Client: The target is an SRPBCC domain-containing protein from Actinomycetes: MSDERVRVEVTVAAPVDEVWQSFRDKQKILHWHGWEYEGLEQEIDGTFFEDAEETGERSLTLHGHDTFTLTPVPEGTRVVLTRAPKGTLPEWDEYYDDITEGWITFLHQLKFAHEYHPGAVRRTLFWPSEVSLGVTGKPFFESANQSGYVIEEWGPGLLVTCQKMTVVTTYGFSDDELETLRQKGEESAGGR

The starting design is a 64-residue minibinder: MKLTKKALIMVYRVYAFNEEAARDLIKAFYKEKGEEISEEELDEIVERLASMPKFDELLKEVED

The two are predicted to dock like this:
């Protein structure tokens, strides 16, 4: 057997039908995929709908043939993204690992959303660097290149960080609270 | 600018994890249209990618 393809896996403590809806309902995808910016809705339209195909009962295959498969397990739902091998879209091979890192981030945001704030609306911040926000938190996940932490004062929220980026997810923040946090990150990033 | 909104969204996703790769992707999109981007224009695009307000404005300036 030669299935050595890259896999990204999370187990979400939620029923499989609820987690599946988070792949097929745009309003739910908005609250775990990526982070907020002007292009997010268009990105979701393309990635999960226009360029995607359901390839099984709870299986979704994206452009380039990366495939999500959801399986009920005693703890909830196992979500597996199986990446197409390098060479399937040769023009994207240079970015293959970076795309994998993105899915690691996004699938852990999916897990957090379901486990801490099912059905809630998030507010997010992003920097293309590692920034210091003056918070400490409980470990949520650790991968080879990324760390995630539960931050109680953010609702609770989620901090995902690595050398190259910081993503903040908050719940129940006012605009003023979000702006205060944004300014703190800008000061740490040096206004990049 | 020679990048569509869809191309900028793809570039942004790469940029979030690897600025050097994003620069290469921008060049590849320009080459696909038979053009070469100047280093000055490339630097300007990357500067706008680095700031969410600037990137949001860039996305509003271009068409699909």
């Amino acid at each position: 057997m030669s299935d050595e393809r890259v896999r990204v896996e999370v187990t979400v403590a939620a029923p499989v039908d609820e987690v599946w809806q988070s792949f097929r309902d745009k309003q739910k995808i908005l609250h775990w995929h990526g982070w907020e910016y002007e292009g997010l809705e268009q990105e979701i339209d393309g990635t999960f709908f226009e360029d995607a195909e359901e390839t099984g009962e709870r299986s979704l295959t994206l452009h380039g043939h990366d495939t999500f498969t959801l399986t009920p397990v005693p703890e909830g739902t196992r979500v597996v993204l199986t990446r197409a091998p390098k060479g399937t879209l040769p023009e994207w091979d240079e970015y293959y690992d970076d795309i994998t890192e993105g899915w690691i981030t996004f699938l852990h945001q999916l897990k957090f959303a379901h486990e801490y704030h099912p059905g809630a609306v998030r507010r997010t911040l992003f920097w293309p660097s590692e920034v210091s926000l003056g918070v400490t938190g409980k470990p949520f996940f650790e991968s080879a290149n990324q760390s995630g932490y539960v931050i109680e004062e953010w609702g609770p929220g989620l901090l995902v960080t690595c050398q190259k980026m910081t993503v903040v997810t908050t719940y129940g923040f006012s605009d003023d609270e979000l702006e205060t946090l944004r300014q703190k990150g800008e000061e740490s990033a040096g206004g990049r | 600018m020679k990048l569509t909104k869809k191309a900028l969204i793809m570039v942004y996703r790469v940029y979030a994890f690897n600025e050097e790769a994003a620069r290469d992707l921008i060049k590849a999109f320009y080459k696909e249209k038979g053009e070469e981007i100047s280093e000055e224009e490339l630097d300007e695009i990357v500067e706008r990618l680095a700031s969410m307000p600037k990137f949001d404005e860039l996305l509003k300036e271009v068409e699909d």

Where do they meet?

Consultant: Binder helix 1 lies across target W35, Y37, E43 and F126 and reaches the target helix bearing Y95 and D98. Binder helix 2 sits by target W92, E94 and Y95, and helix 4 by target Y37 and E38. All structures and outcomes here are computed, with no experiment to confirm them. Each mutant is compared with the parent, the best binder so far.

Client: How does A16P compare with the parent in affinity?

Consultant: It is predicted to fall far short. Binder A16 nestles against target W35 and F126, whereas the mutant cannot be placed reliably. Proline lacks a backbone NH and probably distorts helix 1.

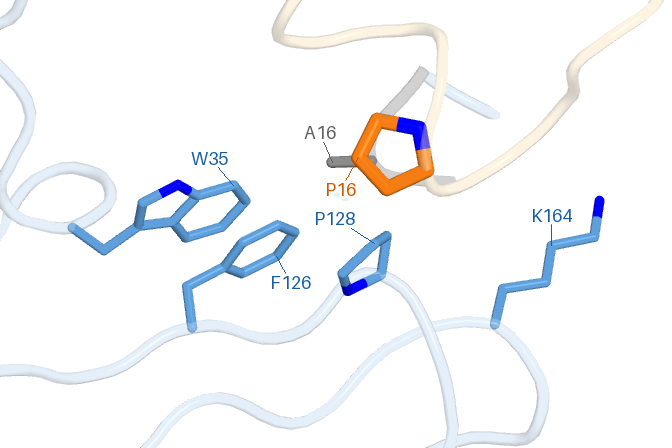
A16P near target W35, F126 and P128, with the old side chain gray, the new one orange and target residues blue. These views use one predicted model apiece and draw its polar contacts as dashes; only those that persist from model to model count as bonds in the text.

Client: If R13K were the only difference, would binding remain the same?

Consultant: No, it is expected to decrease. Binder R13, in helix 1, forms a salt bridge with target E43 and rests against target W35 and F106. With lysine, the binding mode is uncertain. Charge alone seems insufficient; arginine's flat guanidinium group may suit the aromatic neighbors.

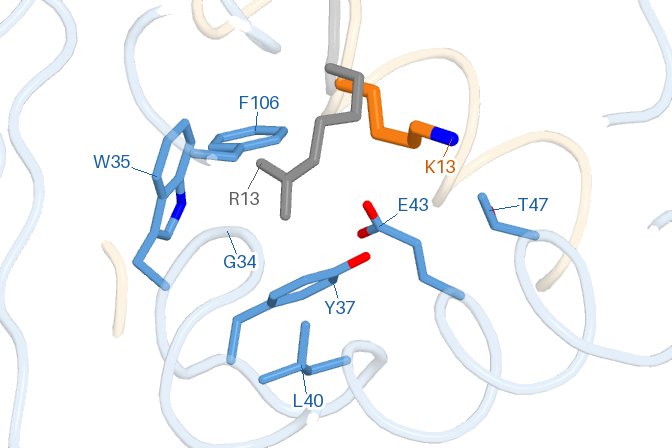
R13K with target W35, E43 and F106.

Client: Claim: V14W and the parent bind about equally. True or false?

Consultant: False; modelled binding is far worse. Binder V14, in helix 1, touches target Y95, and the mutant finds no dependable placement. The large indole ring probably needs more room than this spot offers.

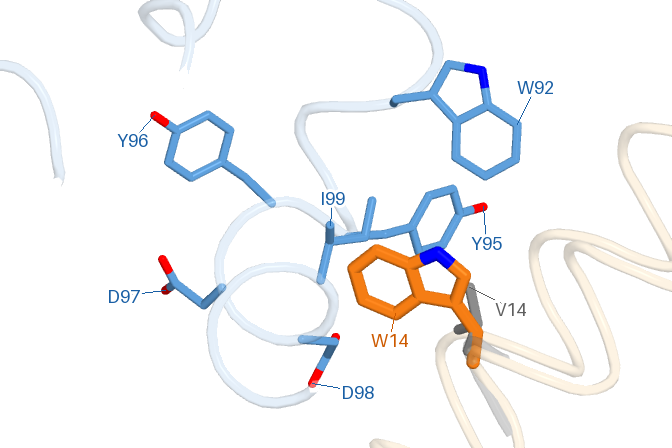
V14W laid onto the parent's pose, with target W92, Y95 and I99.

Client: Can K6I be regarded as beneficial?

Consultant: No, it is predicted to be highly detrimental. Binder K6, early in helix 1, pairs with target D51. Isoleucine cannot make that salt bridge, which may contribute, though the mutant's pose is too doubtful to tell.

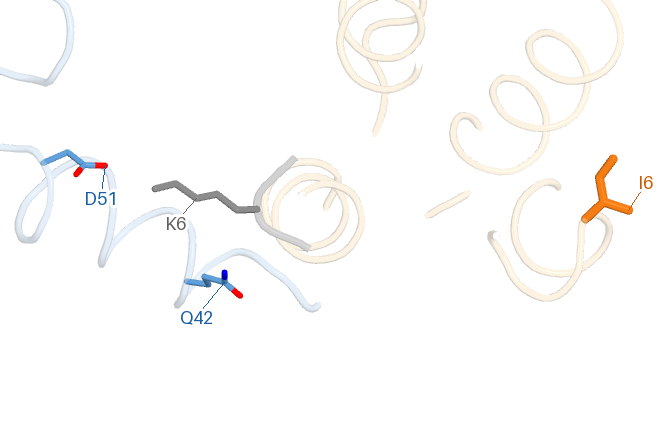
K6I laid onto the parent's pose, with target Q42 and D51.

Client: Describe how the Y12N, A16P double mutant binds.

Consultant: Far more weakly than the parent, by prediction, and with no settled pose. Binder Y12, in helix 1, hydrogen-bonds to target W35 and contacts target Y37 and F126, a surface asparagine could hardly cover. But A16P is very damaging alone, so Y12N's share is unknown.

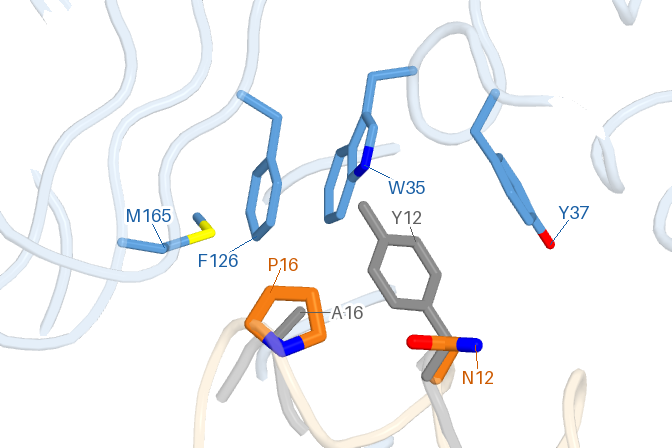
Y12N and A16P laid onto the parent's pose, with target W35, Y37 and F126.

Client: Can R13E with D56H out-bind the parent?

Consultant: No, it is expected to fall far short, and its placement is unreliable. R13E puts a negative charge where arginine pairs with target E43. D56H, in helix 4, replaces an aspartate that hydrogen-bonds to the backbone of target E38. Repulsion is plausible, but the two effects cannot be separated.

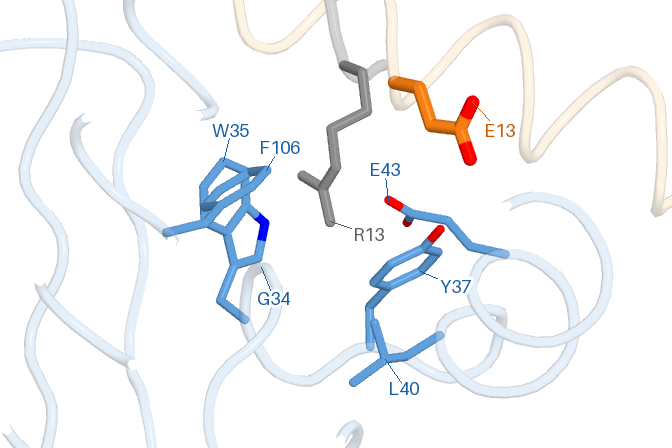
R13E with target W35, E43 and F106.

Client: How does F55L compare in affinity?

Consultant: The parent is predicted to outperform it by a wide margin. Binder F55, in helix 4, leans against target Y37; with leucine, no trustworthy arrangement emerges. The aromatic ring may be needed to meet that tyrosine or to support the binder's own fold.

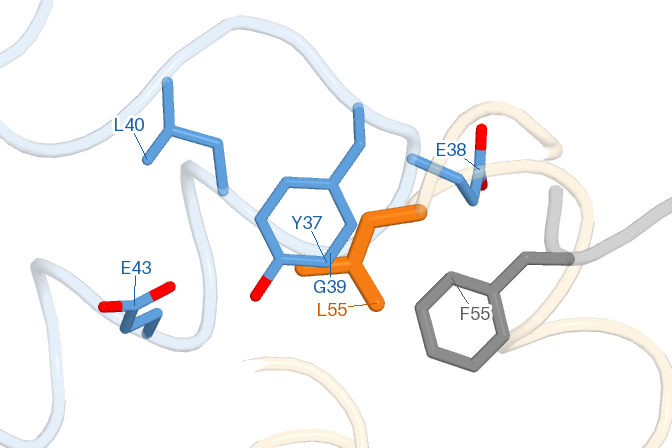
F55L laid onto the parent's pose, with target Y37, E38 and G39.

Client: With A21R and L59N together, would binding remain the same?

Consultant: No, computed binding drops steeply and the pose becomes uncertain. Binder A21, in helix 2, touches target Y95, while binder L59, in helix 4, covers target Y37 and E38. Arginine may be too long, or asparagine too polar; either could be responsible.

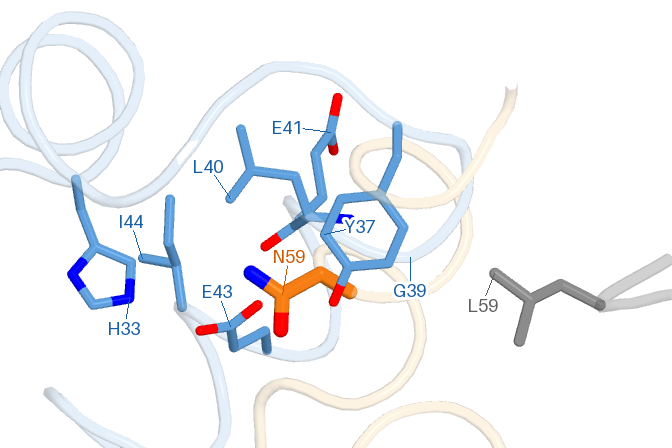
L59N laid onto the parent's pose, with target Y37, G39 and E43.

Client: Claim: F17S binds about as well as the parent. True or false?

Consultant: False; it is predicted to bind far worse. Binder F17, at the end of helix 1, lies against target D98, E101, G102 and M165, with a backbone hydrogen bond to target K164. The mutant has no clear binding mode, presumably because serine leaves that space unfilled.

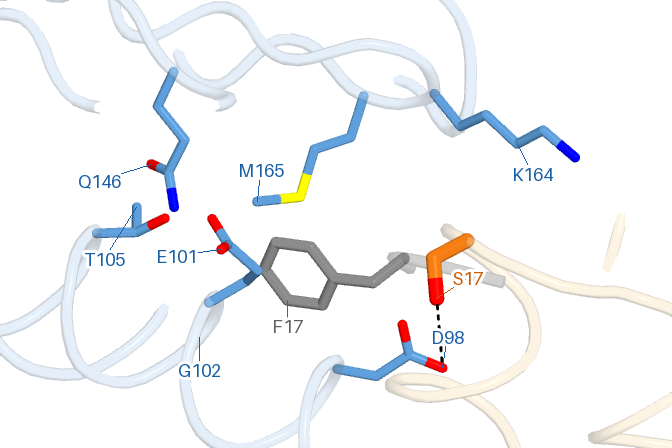
F17S with target D98, E101, G102 and M165.

Client: Is R13N with A16M beneficial?

Consultant: No, the pair is modelled as severely detrimental, with no credible pose. Asparagine gives up the salt bridge to target E43, and methionine may crowd target W35 and F126 where alanine fits. Neither mutation can be blamed individually.

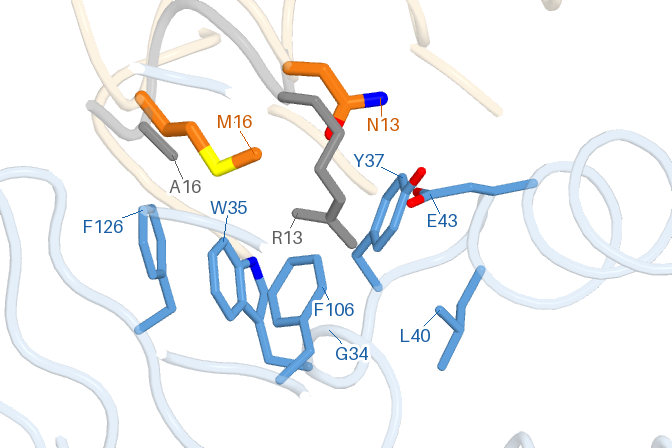
R13N and A16M with target W35, E43, F106 and F126.

Client: Describe how V14I with D24K binds.

Consultant: It is predicted to bind far more tightly, and becomes the parent. Binder I14 keeps the contact with target Y95 and also reaches target I99, so one extra carbon seems to fit where tryptophan does not. In helix 2, binder D24 sits near the like-charged target E94, whereas K24 forms a salt bridge with it. Both changes make chemical sense, but their contributions are not isolated.

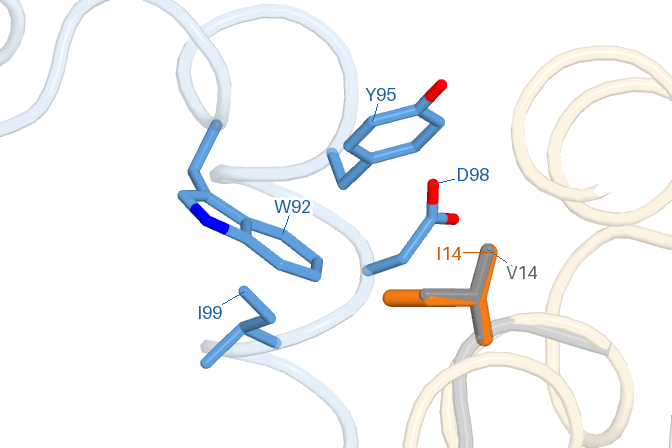
V14I with target W92, Y95, D98 and I99.

Client: Can A21N out-bind this new parent?

Consultant: Yes, the prediction says it can, so it is carried forward. Like alanine, binder N21 touches target Y95, but it adds hydrogen bonds to target D98 and the backbone of target E94. Binder I14 also gains contact with target D98. A short amide appears well matched to these polar partners.

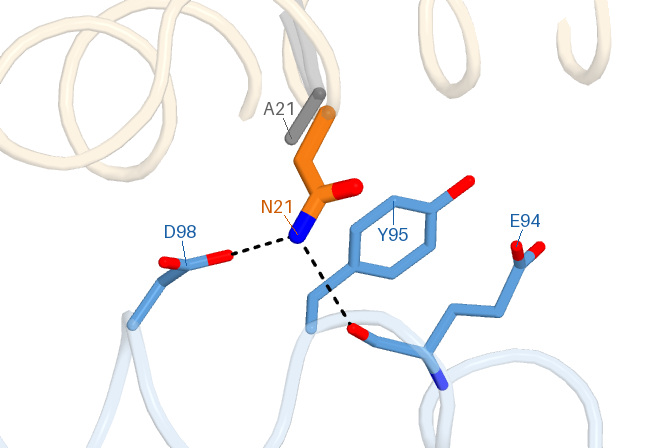
A21N with target E94, Y95 and D98.

Client: How does F17N compare with that parent?

Consultant: Its expected affinity falls far short, and its position on the target is unresolved. Like serine, asparagine is small and polar, and probably cannot replace the ring's broad contact around target G102 and M165.

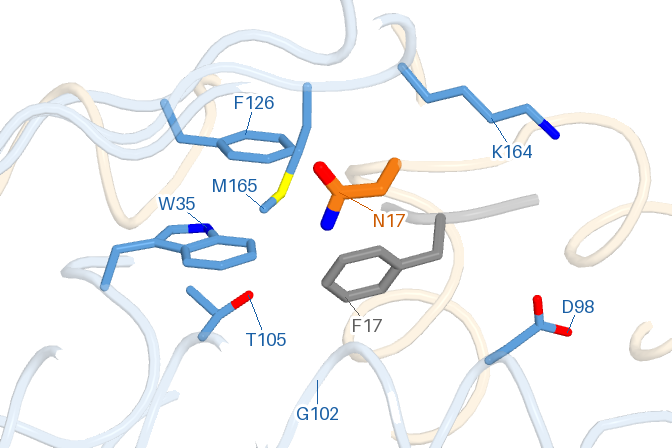
F17N laid onto the parent's pose, with target D98, G102 and M165.

Client: If F17L were the only difference, would binding remain the same?

Consultant: No, it is predicted to decrease sharply. Binder L17 still touches target D98, E101 and M165, but loses target G102 and the backbone hydrogen bond to target K164. Binder I14 also loses target I99. Hydrophobicity alone seems inadequate; the ring's size and flatness probably matter.

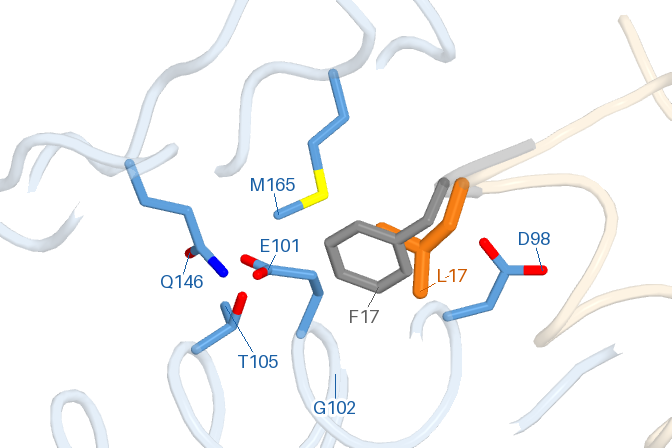
F17L with target D98, E101, G102 and M165.

Client: Claim: M52P and the parent bind about equally. True or false?

Consultant: False; the mutant is computed to bind better and becomes the parent. Binder M52, in helix 4, contacts target Y37 and F126, while proline only grazes target F126 and P128. Binder F17 exchanges its contact with target D98 for one with target C162, and binder N18 loses its hydrogen bond to target D98. These contacts do not explain the gain.

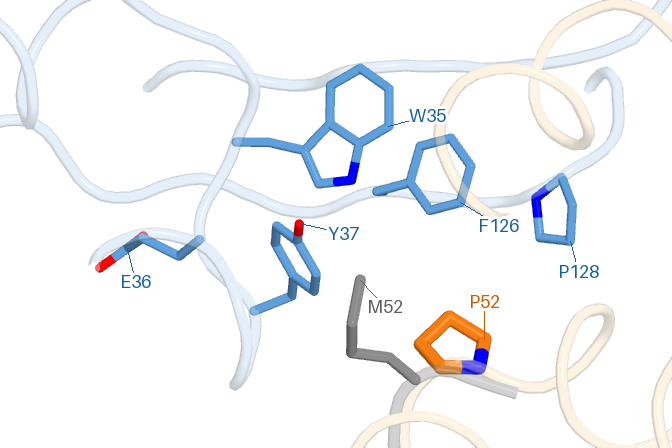
M52P with target Y37, F126 and P128.

Client: Can F29L be regarded as beneficial?

Consultant: No, it is predicted to be inconsequential, so the parent stays. Binder F29, in helix 2, touches target W92, and leucine makes no lasting target contact. That contact apparently contributes little.

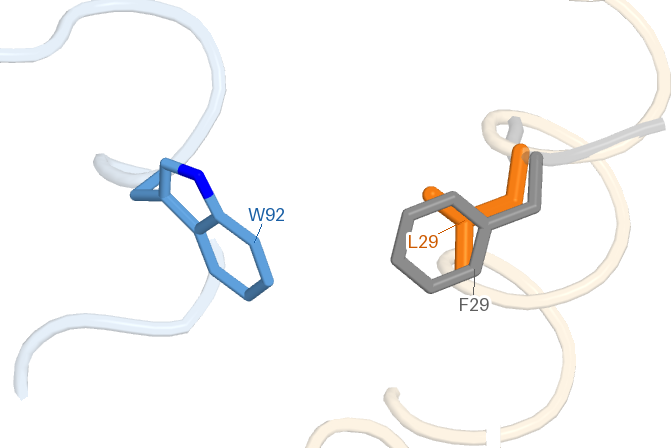
F29L with target W92.

Client: Describe how K24R binds.

Consultant: About as the parent does, in the model, so lysine is retained. Both side chains form the salt bridge with target E94, suggesting that either positive residue serves. Binder F17 regains contact with target D98, to no evident benefit.

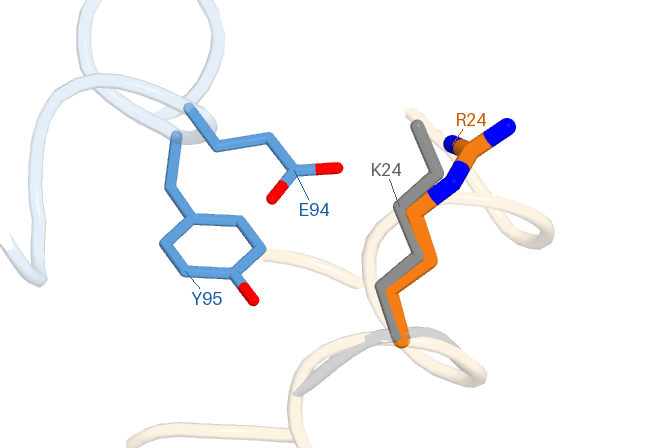
K24R with target E94 and Y95.

Client: Can L25W out-bind the parent?

Consultant: No, it is expected to fall short. In helix 2, tryptophan keeps leucine's contacts with target W92 and Y95, including the backbone hydrogen bond to Y95. However, binder F29 loses target W92, and binder F17 trades target C162 for D98. The added bulk may shift the fit, though the contacts give no clear cause.

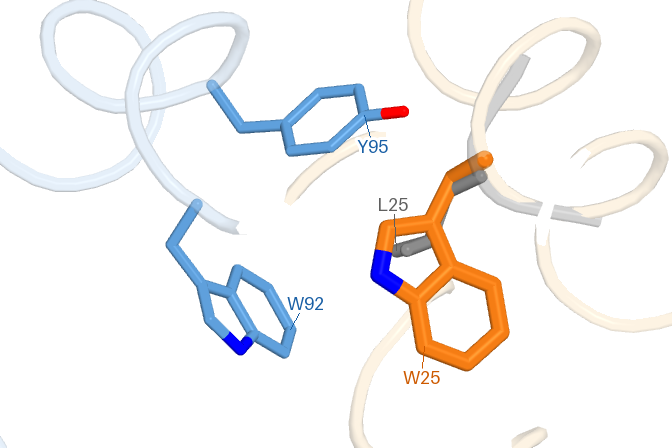
L25W with target W92 and Y95.

Client: Which design is best overall?

Consultant: The one carrying V14I, A21N, D24K and M52P. It is predicted to bind far better than the start, with a confidently modelled interface: MKLTKKALIMVYRIYAFNEENARKLIKAFYKEKGEEISEEELDEIVERLASPPKFDELLKEVED

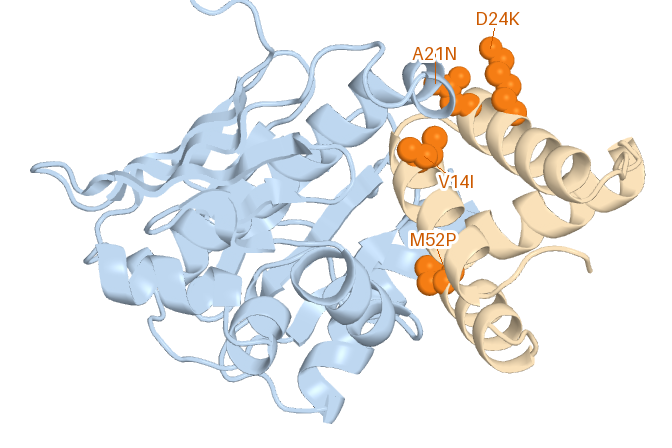
The final complex, with the target pale blue, the binder pale orange and side chains that differ from the start as orange spheres.

Client: What does this target want from a binder?

Consultant: The predictions favor an intact helix 1 with arginine at 13 for target E43, W35 and F106, phenylalanine at 17 against target G102 and M165, and alanine at 16 beside target W35 and F126. They also favor keeping binder F55 against target Y37, and binder K6, although its salt bridge is absent from the final interface. Binder Y12, D56 and L59 keep their contacts, but their individual importance is untested.

Along the target's E94 to I99 stretch, they favor moderately sized hydrophobic residues at binder positions 14 and 25, asparagine at 21 for hydrogen bonds, and lysine or arginine at 24 opposite E94. Proline is favored over methionine at 52 for unclear reasons, and 29 tolerates leucine.

They argue against proline at 16, tryptophan at 14 or 25, and smaller side chains at 17. Even the seemingly mild R13K, F17L and F55L are predicted to weaken binding, so these positions appear to need a particular shape as well as the appropriate charge or hydrophobicity.